User: The target is the DOMON domain of mouse DBH-like monooxygenase protein 1.

Target sequence: GKYWLHWGRQGERLAFRLEVRTNGYVGFGFSPTGSMAAADIVVGGVAHGRPYLQDYFTNADRELEKDAQQDYHLDYAMENSTHTVIEFSRELHTCDVNDKSLTDSTVRVIWAYH

Starting minibinder: SRALREVVEKVEELRREKGENFEVMIIVEAERPDEELARRIREVLRRRFPNMKVTVKRRGRRIFVMVWNPDPNKRLQTFFFRIN

Structure prediction before any mutation:
């Protein structure tokens, strides 16, 4: 396929590796509804030789929250003639114990191509 | 505007390929994004896609555009694009 997502727990962090057959940027999201409603969305890639990663939050009406927090850390990114690879991570916090975005029933992959 | 044209073209392309069974977020990275551009994008998309819901919000140098089918009985394919 064109998209592979691998993820796992590394101590108190969740680590993600997204491999996409694209020369553009890639998008990824977590959602309890499986949609862009109430979703934690990550966009990343390589632009002008520089890795980047941005995260966004949407509410139930698919509107961006007023001040989205940066919860993800970009660990690695590369782009070649056919593929973009991004590795990123976030902390797992006990105050987010009701975090349903990481259960099998609520995890969704949202990706973009250019 | 080029940004407006590109946004509309992307949503029209999705409709041709998927009908109205999609949701999309388009991030516009423009050198001079302003509230007028965001307002025009919202207006044009709502007129061109009357069966779809549209939200448009500017945040700094980015304009976030979301278009989706509000029918709760449809399973939607999710798309994400960035326009420079």
């Amino acid at each position: 396929g064109k998209y592979w997502l691998h993820w796992g727990r590394q101590g108190e962090r969740l680590a993600f590796r997204l491999e996409v057959r694209t020369n553009g940027y890639v998008g990824f999201g977590f959602s309890p509804t499986g949609s862009m409603a109430a979703a934690d969305i990550v966009v990343g890639g390589v632009a002008h030789g520089r890795p980047y990663l941005q995260d966004y939050f949407t509410n139930a009406d698919r509107e961006l929250e007023k001040d989205a927090q940066q919860d993800y850390h970009l660990d690695y990114a590369m782009e070649n003639s056919t593929h973009t690879v991004i590795e990123f991570s976030r902390e797992l916090h006990t105050c987010d114990v009701n975090d349903k975005s990481l259960t099998d029933s609520t995890v969704r992959v949202i990706w973009a191509y250019h | 505007s080029r940004a407006l044209r590109e946004v509309v073209e992307k949503v029209e392309e999705l409709r041709r390929e998927k009908g109205e069974n999609f949701e999309v977020m388009i991030i516009v990275e423009a050198e001079r994004p302003d509230e007028e551009l965001a307002r025009r994008i919202r207006e044009v998309l709502r007129r061109r896609f009357p069966n779809m819901k549209v939200t448009v919000k500017r945040r700094g140098r980015r304009i976030f555009v979301m278009v989706w089918n509000p029918d709760p009985n449809k399973r939607l394919q999710t798309f994400f694009f960035r326009i420079n």

Expert: All structures and binding changes here are computed by a model that scores predicted interfaces, and none is measured.

User: What happens with Phe81 to Val and Ile83 to His in the binder?

Expert: This design is superior by the score and becomes the working design. The starting binder has no reliable placement on the target, whereas this one does. On binder strand 4, Val81 just grazes target Ile110 and His83 grazes target Tyr25. Such light contacts do not explain the gain or show which replacement matters.

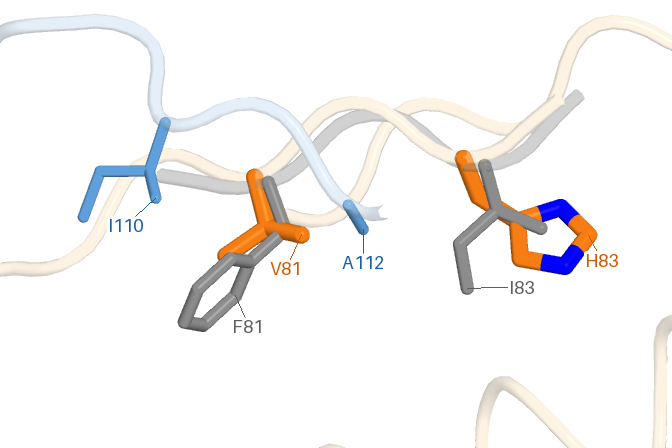
Phe81 to Val and Ile83 to His near target Ile110 and Ala112, with the old binder overlaid on the new pose, old side chains gray, new ones orange and target residues blue. Only one of the repeated predictions is pictured each time, with dashes for its possible hydrogen bonds; the description keeps to bonds found in a majority of the models.

User: How about Gln77 to Thr and Phe79 to Leu?

Expert: The score is about level, so the working design stays. On binder strand 4, neither Gln77 nor Thr77 holds a target contact. Leu79 brushes target Met36 and Trp111, where Phe79 makes no lasting contact, perhaps too small a difference to matter.

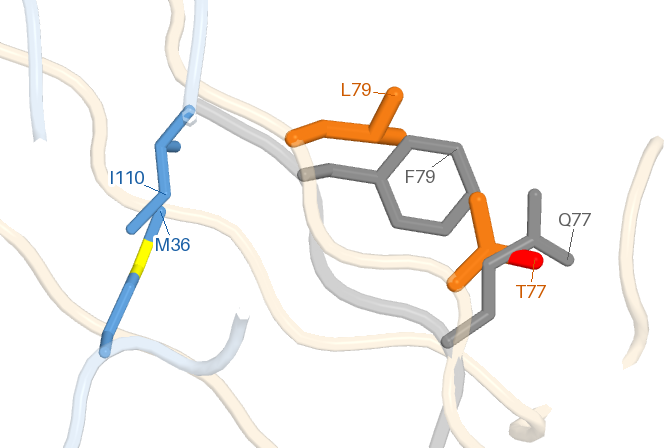
Phe79 to Leu and Gln77 to Thr, with target Met36 and Ile110.

User: What about Trp68 to Glu with Leu76 to Gln?

Expert: That is far inferior by the score, and the binder can no longer be placed with confidence. In the working design, Trp68 on strand 3 lies against target Met36 and Arg62, while loop residue Leu76 skims that arginine. Losing the broad indole surface is a plausible cause, though both replacements come together.

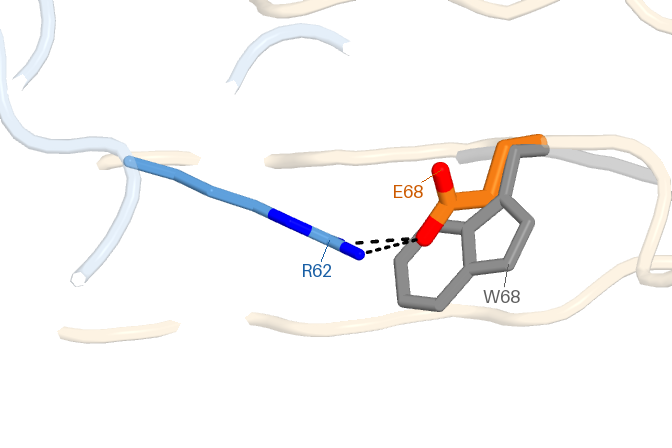
Trp68 to Glu with target Arg62, the old binder overlaid on the new pose.

User: And Glu23 to Phe with the binder's Arg62 to Val?

Expert: By the score it is far inferior, with no dependable pose. Glu23 on binder strand 1 rests against target Ser35 and Met36, hydrogen-bonds to the Met36 backbone and forms a salt bridge with target Arg62. The binder's own Arg62, on strand 3, hydrogen-bonds to target Tyr52. Neither new side chain can supply those polar bonds.

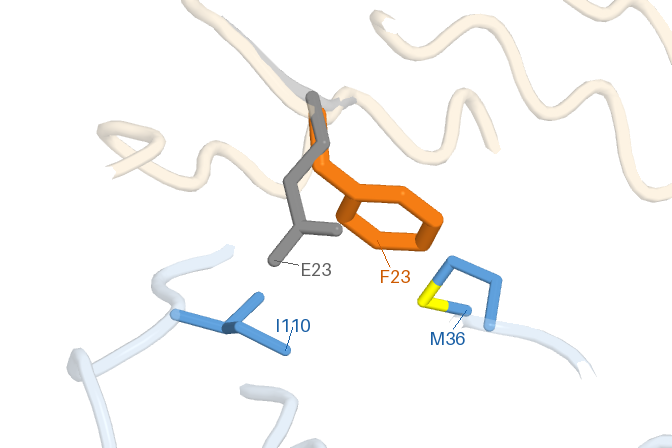
Glu23 to Phe with target Met36 and Ile110, the old binder overlaid on the new pose.

User: What do Thr78 to Asp and Arg82 to His do?

Expert: They give a design that is inferior by the score and has no settled pose. On binder strand 4, Thr78 lightly touches target Gly34, Ser35 and Met36. Binder Arg82 hydrogen-bonds to target Thr22 and the backbone of Asn23 and Tyr25, and leans on Tyr25 and Trp111. The shorter histidine may not span these contacts, or the new negative charge may be unwelcome.

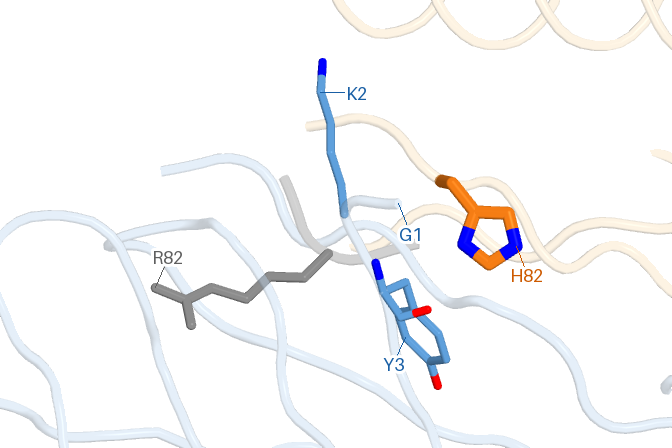
Arg82 to His with target Gly1, Lys2 and Tyr3, the old binder overlaid on the new pose.

User: How does Glu23 to Leu with Trp68 to Gln fare?

Expert: It is far inferior by the score, and its placement is uncertain. Both original side chains engage target Met36 and Arg62. Leucine cannot form the salt bridge and glutamine lacks the large ring, which suggests that this patch helps anchor the binder.

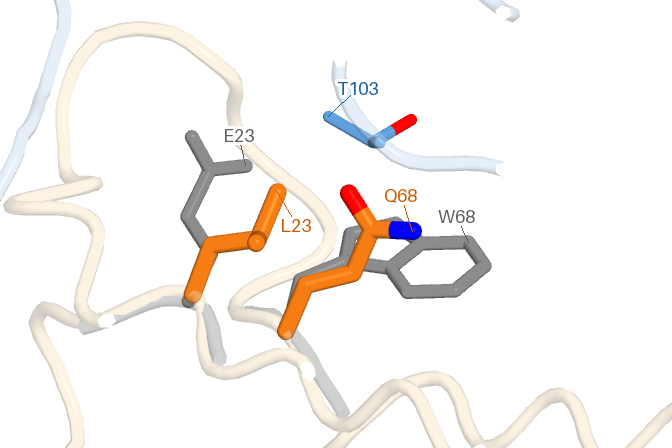
Glu23 to Leu and Trp68 to Gln with target Thr103, the old binder overlaid on the new pose.

User: What about binder Arg62 to Phe, Arg75 to Tyr and Arg82 to Leu?

Expert: Slightly superior by the score, this becomes the working design. Binder Phe62 trades a hydrogen bond to target Tyr52 for packing against Tyr25, Val43 and Tyr52. Binder Leu82 gives up arginine's hydrogen bonds and sits against target Tyr25, Val26, Ala112 and Tyr113. Binder loop position 75 has no stable contact either way. Nonpolar side chains seem to suit this tyrosine-rich surface, although no single replacement can take the credit.

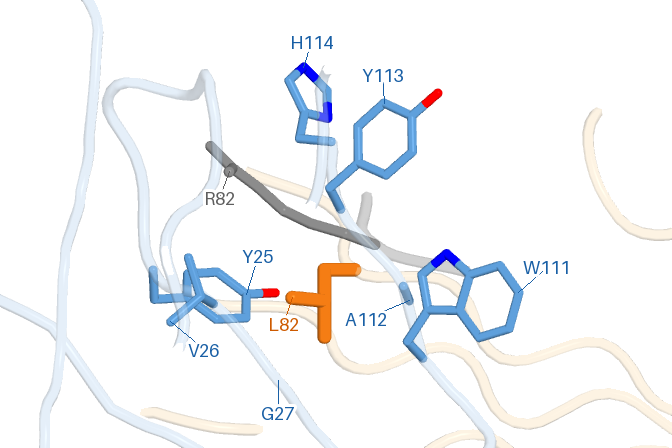
Arg82 to Leu among target Tyr25 to Gly27 and Trp111 to His114.

User: What comes of Lys57 to Gln and Met66 to Ile?

Expert: The result is superior by the score, and both replacements join the working design. On binder strand 2, Lys57 only grazes target Leu64, whereas Gln57 packs against it and hydrogen-bonds to its backbone, a natural role for an amide. On strand 3, the contact at binder position 66 moves from target Met36 to target Arg62, and binder Trp68 exchanges target Met36 for Asp61. A closer fit along the target loop from Asp61 to Leu64 may explain the gain.

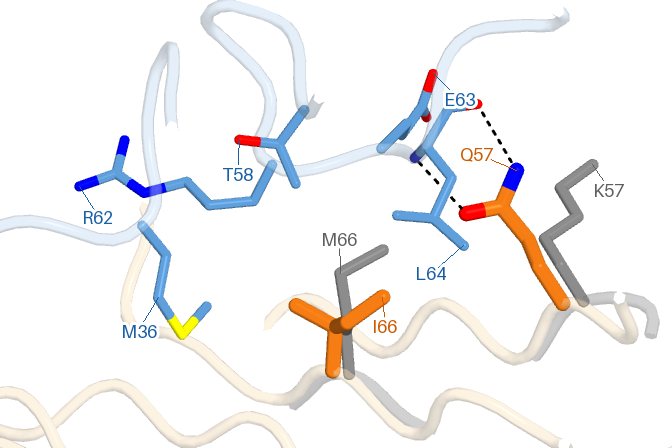
Met66 to Ile and Lys57 to Gln, with target Met36, Thr58 and Arg62 to Leu64.

User: What do Gln77 to Thr and Phe79 to Leu do on this background?

Expert: They leave the score essentially unchanged and are not kept. Binder position 77 still has no steady partner. Leu79 packs against target Ile110 in place of Phe79's faint touch on Met36, but binder Phe80 loses Ile110, so the changes may cancel.

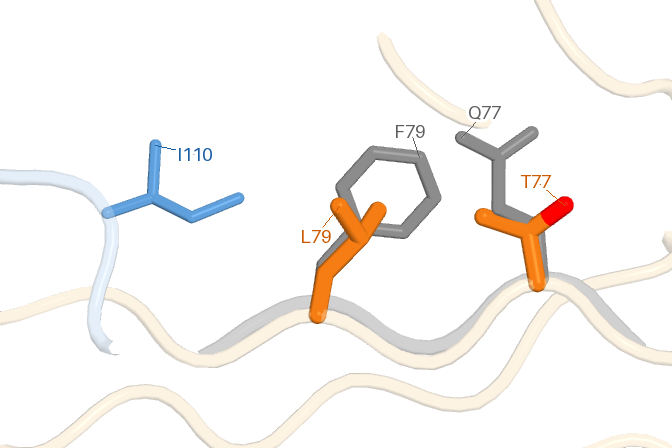
Phe79 to Leu and Gln77 to Thr, with target Ile110.

User: And Asn51 to Gly with Thr78 to Glu?

Expert: This design is far inferior by the score. Binder loop position 51 has no lasting contact before or after, while Glu78 loses threonine's packing against target Met36. The pose shifts, and binder Arg61 and Phe62 lose contacts with target Tyr52. A charge may sit poorly beside the methionine, though glycine could also loosen the binder loop.

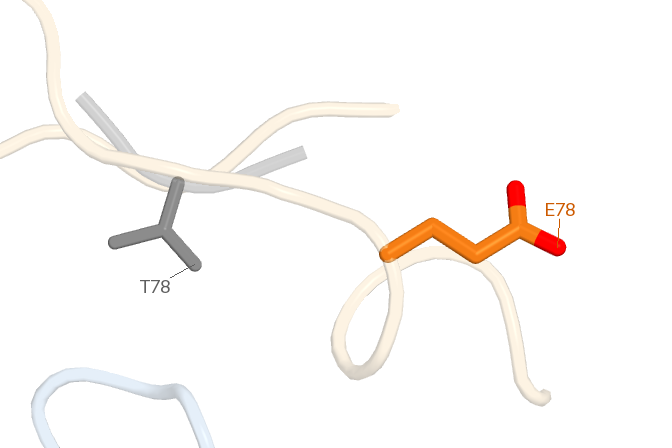
Thr78 to Glu, the old binder overlaid on the new pose, with no target residue near enough to draw.

User: How about Met25 to Lys and His83 to Ile?

Expert: The score rates that far inferior. Met25 on binder strand 1 nestles against target Met36 and Ile41. Lysine instead hydrogen-bonds to target Thr58 and the Met36 backbone, and binder Glu23 loses its hold on target Ser35 and Met36. Binder position 83 keeps its backbone hydrogen bond to target Tyr25, so the likelier cause is a charge replacing hydrophobic packing.

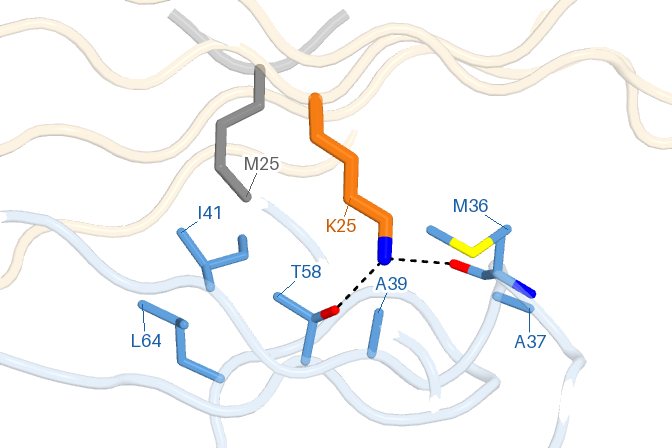
Met25 to Lys, with target Met36, Ala37, Ala39, Ile41, Thr58 and Leu64.

User: What happens with Glu6 to Arg, Pro33 to Ile and Phe79 to Leu?

Expert: Together they are inferior by the score. Binder positions 6, in the first helix, and 33, in a loop, make no steady contact either way. Where Phe79 skims target Met36, Leu79 now packs extensively and pairs its backbone with target Trp111 to Tyr113. However, the pose shifts, separating binder Gln57 from target Leu64 and binder Trp68 from target Asp61. Those losses may outweigh the new contacts.

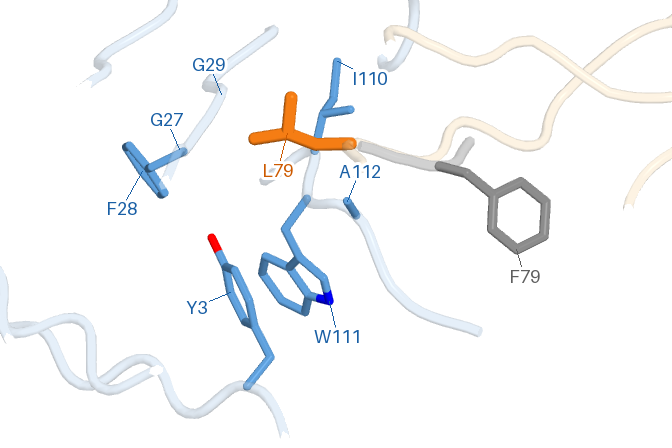
Phe79 to Leu with target Gly27 to Gly29 and Ile110 to Ala112, the old binder overlaid on the new pose.

User: What about Gln57 to Thr, Arg59 to Lys and Arg61 to Gly?

Expert: That combination is far inferior by the score. Binder Thr57 preserves the contacts with target Leu64. On strand 2, Lys59 keeps target Tyr56 but loses arginine's packing and hydrogen bond with Leu64. In the adjoining binder loop, Gly61 gives up both packing and a hydrogen bond with target Tyr52, which binder Phe62 also loses. The reach of the arginines probably matters here.

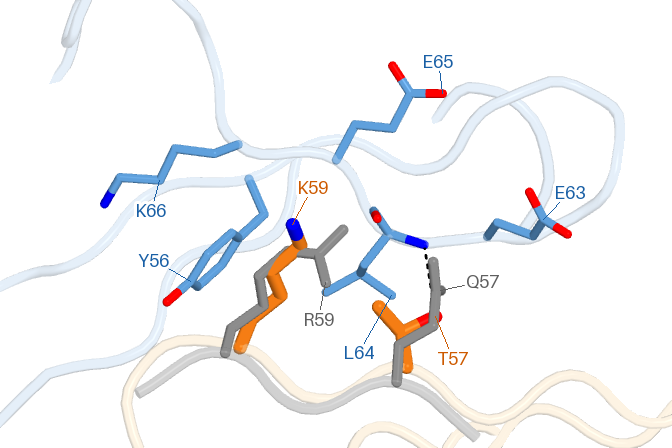
Arg59 to Lys and Gln57 to Thr, with target Tyr56 and Glu63 to Lys66.

User: And Gln57 to Thr with Ile66 to Asp?

Expert: By the score, the design is far inferior. Binder Thr57 still touches target Leu64 but lacks the hydrogen bond. Asp66 swaps isoleucine's packing against target Arg62 for a salt bridge, while binder Glu23, Met25 and Phe62 lose packing with target Met36, Ile41 and Tyr52, respectively. The salt bridge may not repay those losses and the cost of stripping water from aspartate.

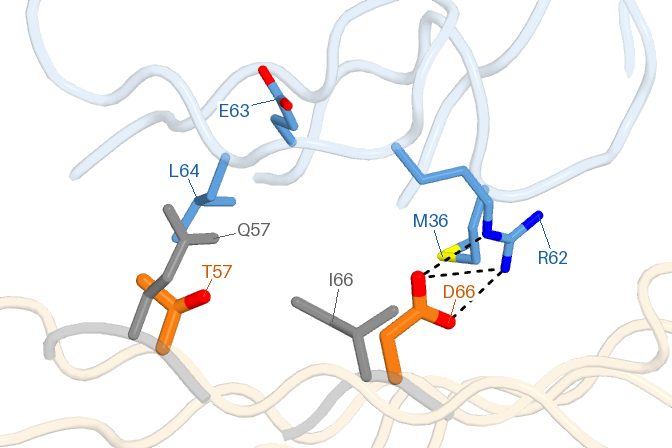
Gln57 to Thr and Ile66 to Asp, with target Met36 and Arg62 to Leu64.

User: How do Thr78 to Asp and Leu82 to Ile fare?

Expert: They come out inferior by the score. Binder position 78 leaves target Met36 for hydrogen bonds with Thr106 and a salt bridge with Arg108. Binder Ile82 loses target Val26 but adds Ile110 and Trp111. Elsewhere, packing against target Tyr52 and Asp61 disappears, suggesting that the new strand 4 contacts come at the expense of more useful ones.

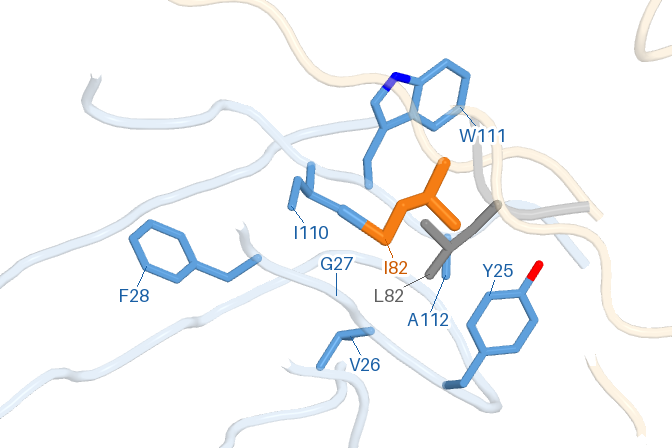
Leu82 to Ile, with target Tyr25 to Phe28 and Ile110 to Ala112.

User: What do Arg61 to Leu and Phe62 to His do?

Expert: This pair is inferior by the score. Binder His62 meets target Tyr25, Val43 and Tyr52 as phenylalanine does, but Leu61 keeps neither of arginine's interactions with Tyr52. Binder Arg59 also loses its hydrogen bond to target Leu64. The contacts point toward position 61, though histidine's greater polarity could contribute.

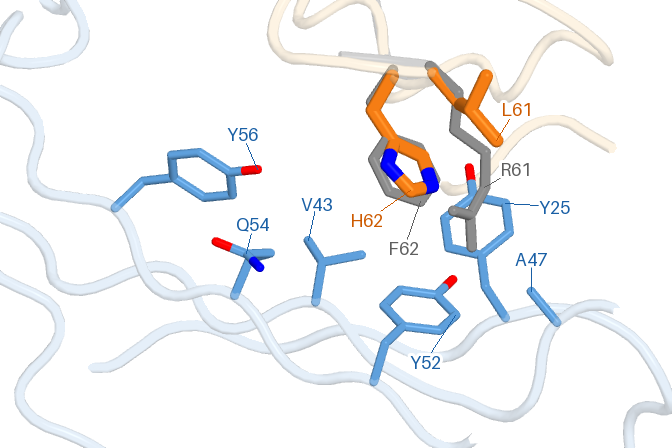
Phe62 to His and Arg61 to Leu, with target Tyr25, Val43, Ala47, Tyr52, Gln54 and Tyr56.

User: How about Glu29 to Trp and Phe64 to Leu?

Expert: The design proves far inferior by the score. On binder strand 1, Trp29 keeps glutamate's contact with target Tyr25 and adds Ala47 and Tyr52. On strand 3, the new leucine touches target Tyr56 and Leu64 as Phe64 does. Binder Arg59 and Arg61, however, lose their hydrogen bonds to target Leu64 and Tyr52. The bulky tryptophan may crowd its neighbors, or leucine may fill the ring's space less well.

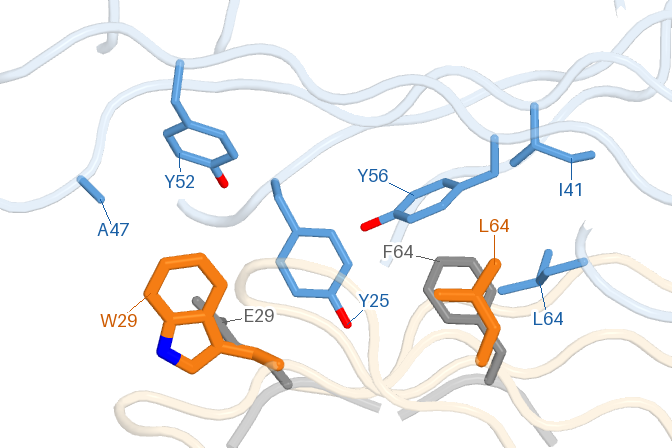
Phe64 to Leu and Glu29 to Trp, with target Tyr25, Ile41, Ala47, Tyr52, Tyr56 and Leu64.

User: What about just Gln57 to Thr and Arg59 to Lys?

Expert: That is inferior by the score. Both binder positions still pack against target Leu64 but lose their hydrogen bonds to its backbone, with Lys59 bonding to the backbone of target Glu65 and Lys66 instead. Packing against target Tyr52 and Asp61 also goes. The drop is smaller than when Arg61 to Gly is included, which supports a role for binder Arg61.

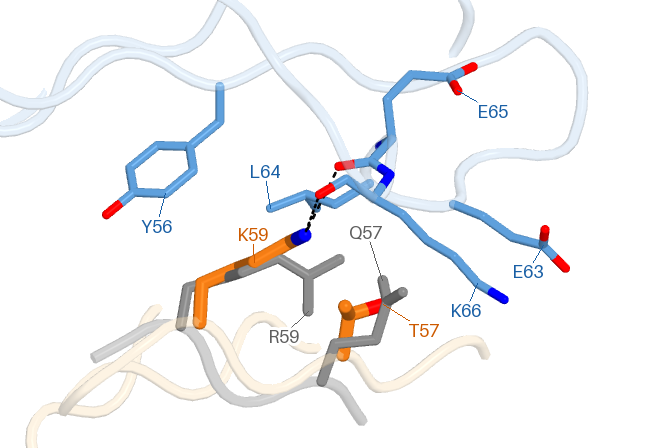
Arg59 to Lys and Gln57 to Thr beside target Tyr56 and Glu63 to Lys66.

User: And Ile66 to Met with Leu82 to Met?

Expert: The score marks it inferior. Binder position 66 moves from target Arg62 back to Met36. Met82 keeps leucine's partners and adds target Val43, Tyr113 and His114, with backbone hydrogen bonds to the latter two. Yet binder Trp68 loses target Asp61 and binder Thr78 loses target Met36. The extra contacts may not compensate for a poorer fit against those loops.

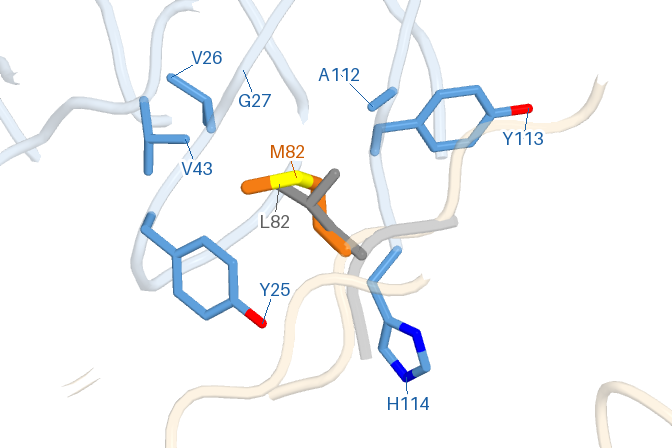
Leu82 to Met, with target Tyr25 to Gly27, Val43 and Ala112 to His114.

User: Which design is best overall, and what does this target want from a binder?

Expert: The best is the working design carrying Lys57 to Gln, Arg62 to Phe, Met66 to Ile, Arg75 to Tyr, Phe81 to Val, Arg82 to Leu and Ile83 to His. It is far superior to the start by the score, and its predicted interface is moderately confident.

Its sequence: SRALREVVEKVEELRREKGENFEVMIIVEAERPDEELARRIREVLRRRFPNMKVTVQRRGRFIFVIVWNPDPNKYLQTFFVLHN

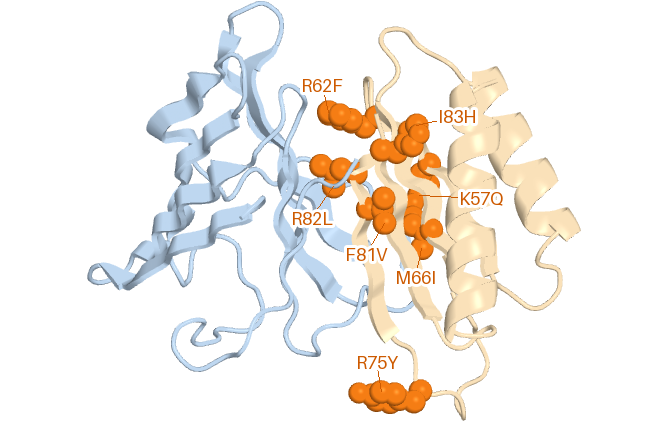
The whole final complex, with the target pale blue, the binder pale orange and side chains that differ from the start as orange spheres.

The predictions favor nonpolar side chains across the binder's strands: Met25 and Phe80 against target Met36 and Ile41, Ile27, Phe62 and Leu82 around target Tyr25, Phe64 against target Tyr56 and Leu64, and Ile66 and Trp68 along target Arg62. They also favor polar groups with suitable reach: acidic Glu23 for target Arg62 and the Met36 backbone, Gln57 and Arg59 for the target Leu64 backbone, and Arg61 for target Tyr52. Binder position 83 bonds to target Tyr25 through its backbone.

Because the replacements come in groups, individual roles remain inferences. The predictions disfavor designs that put lysine at binder position 25 or an acid at 66 or 78, remove Glu23 or Trp68, or shorten the arginines at 59 and 61. They also disfavor gaining contacts on strand 4 while giving up those at target Tyr52 or the target loop from Asp61 to Leu64.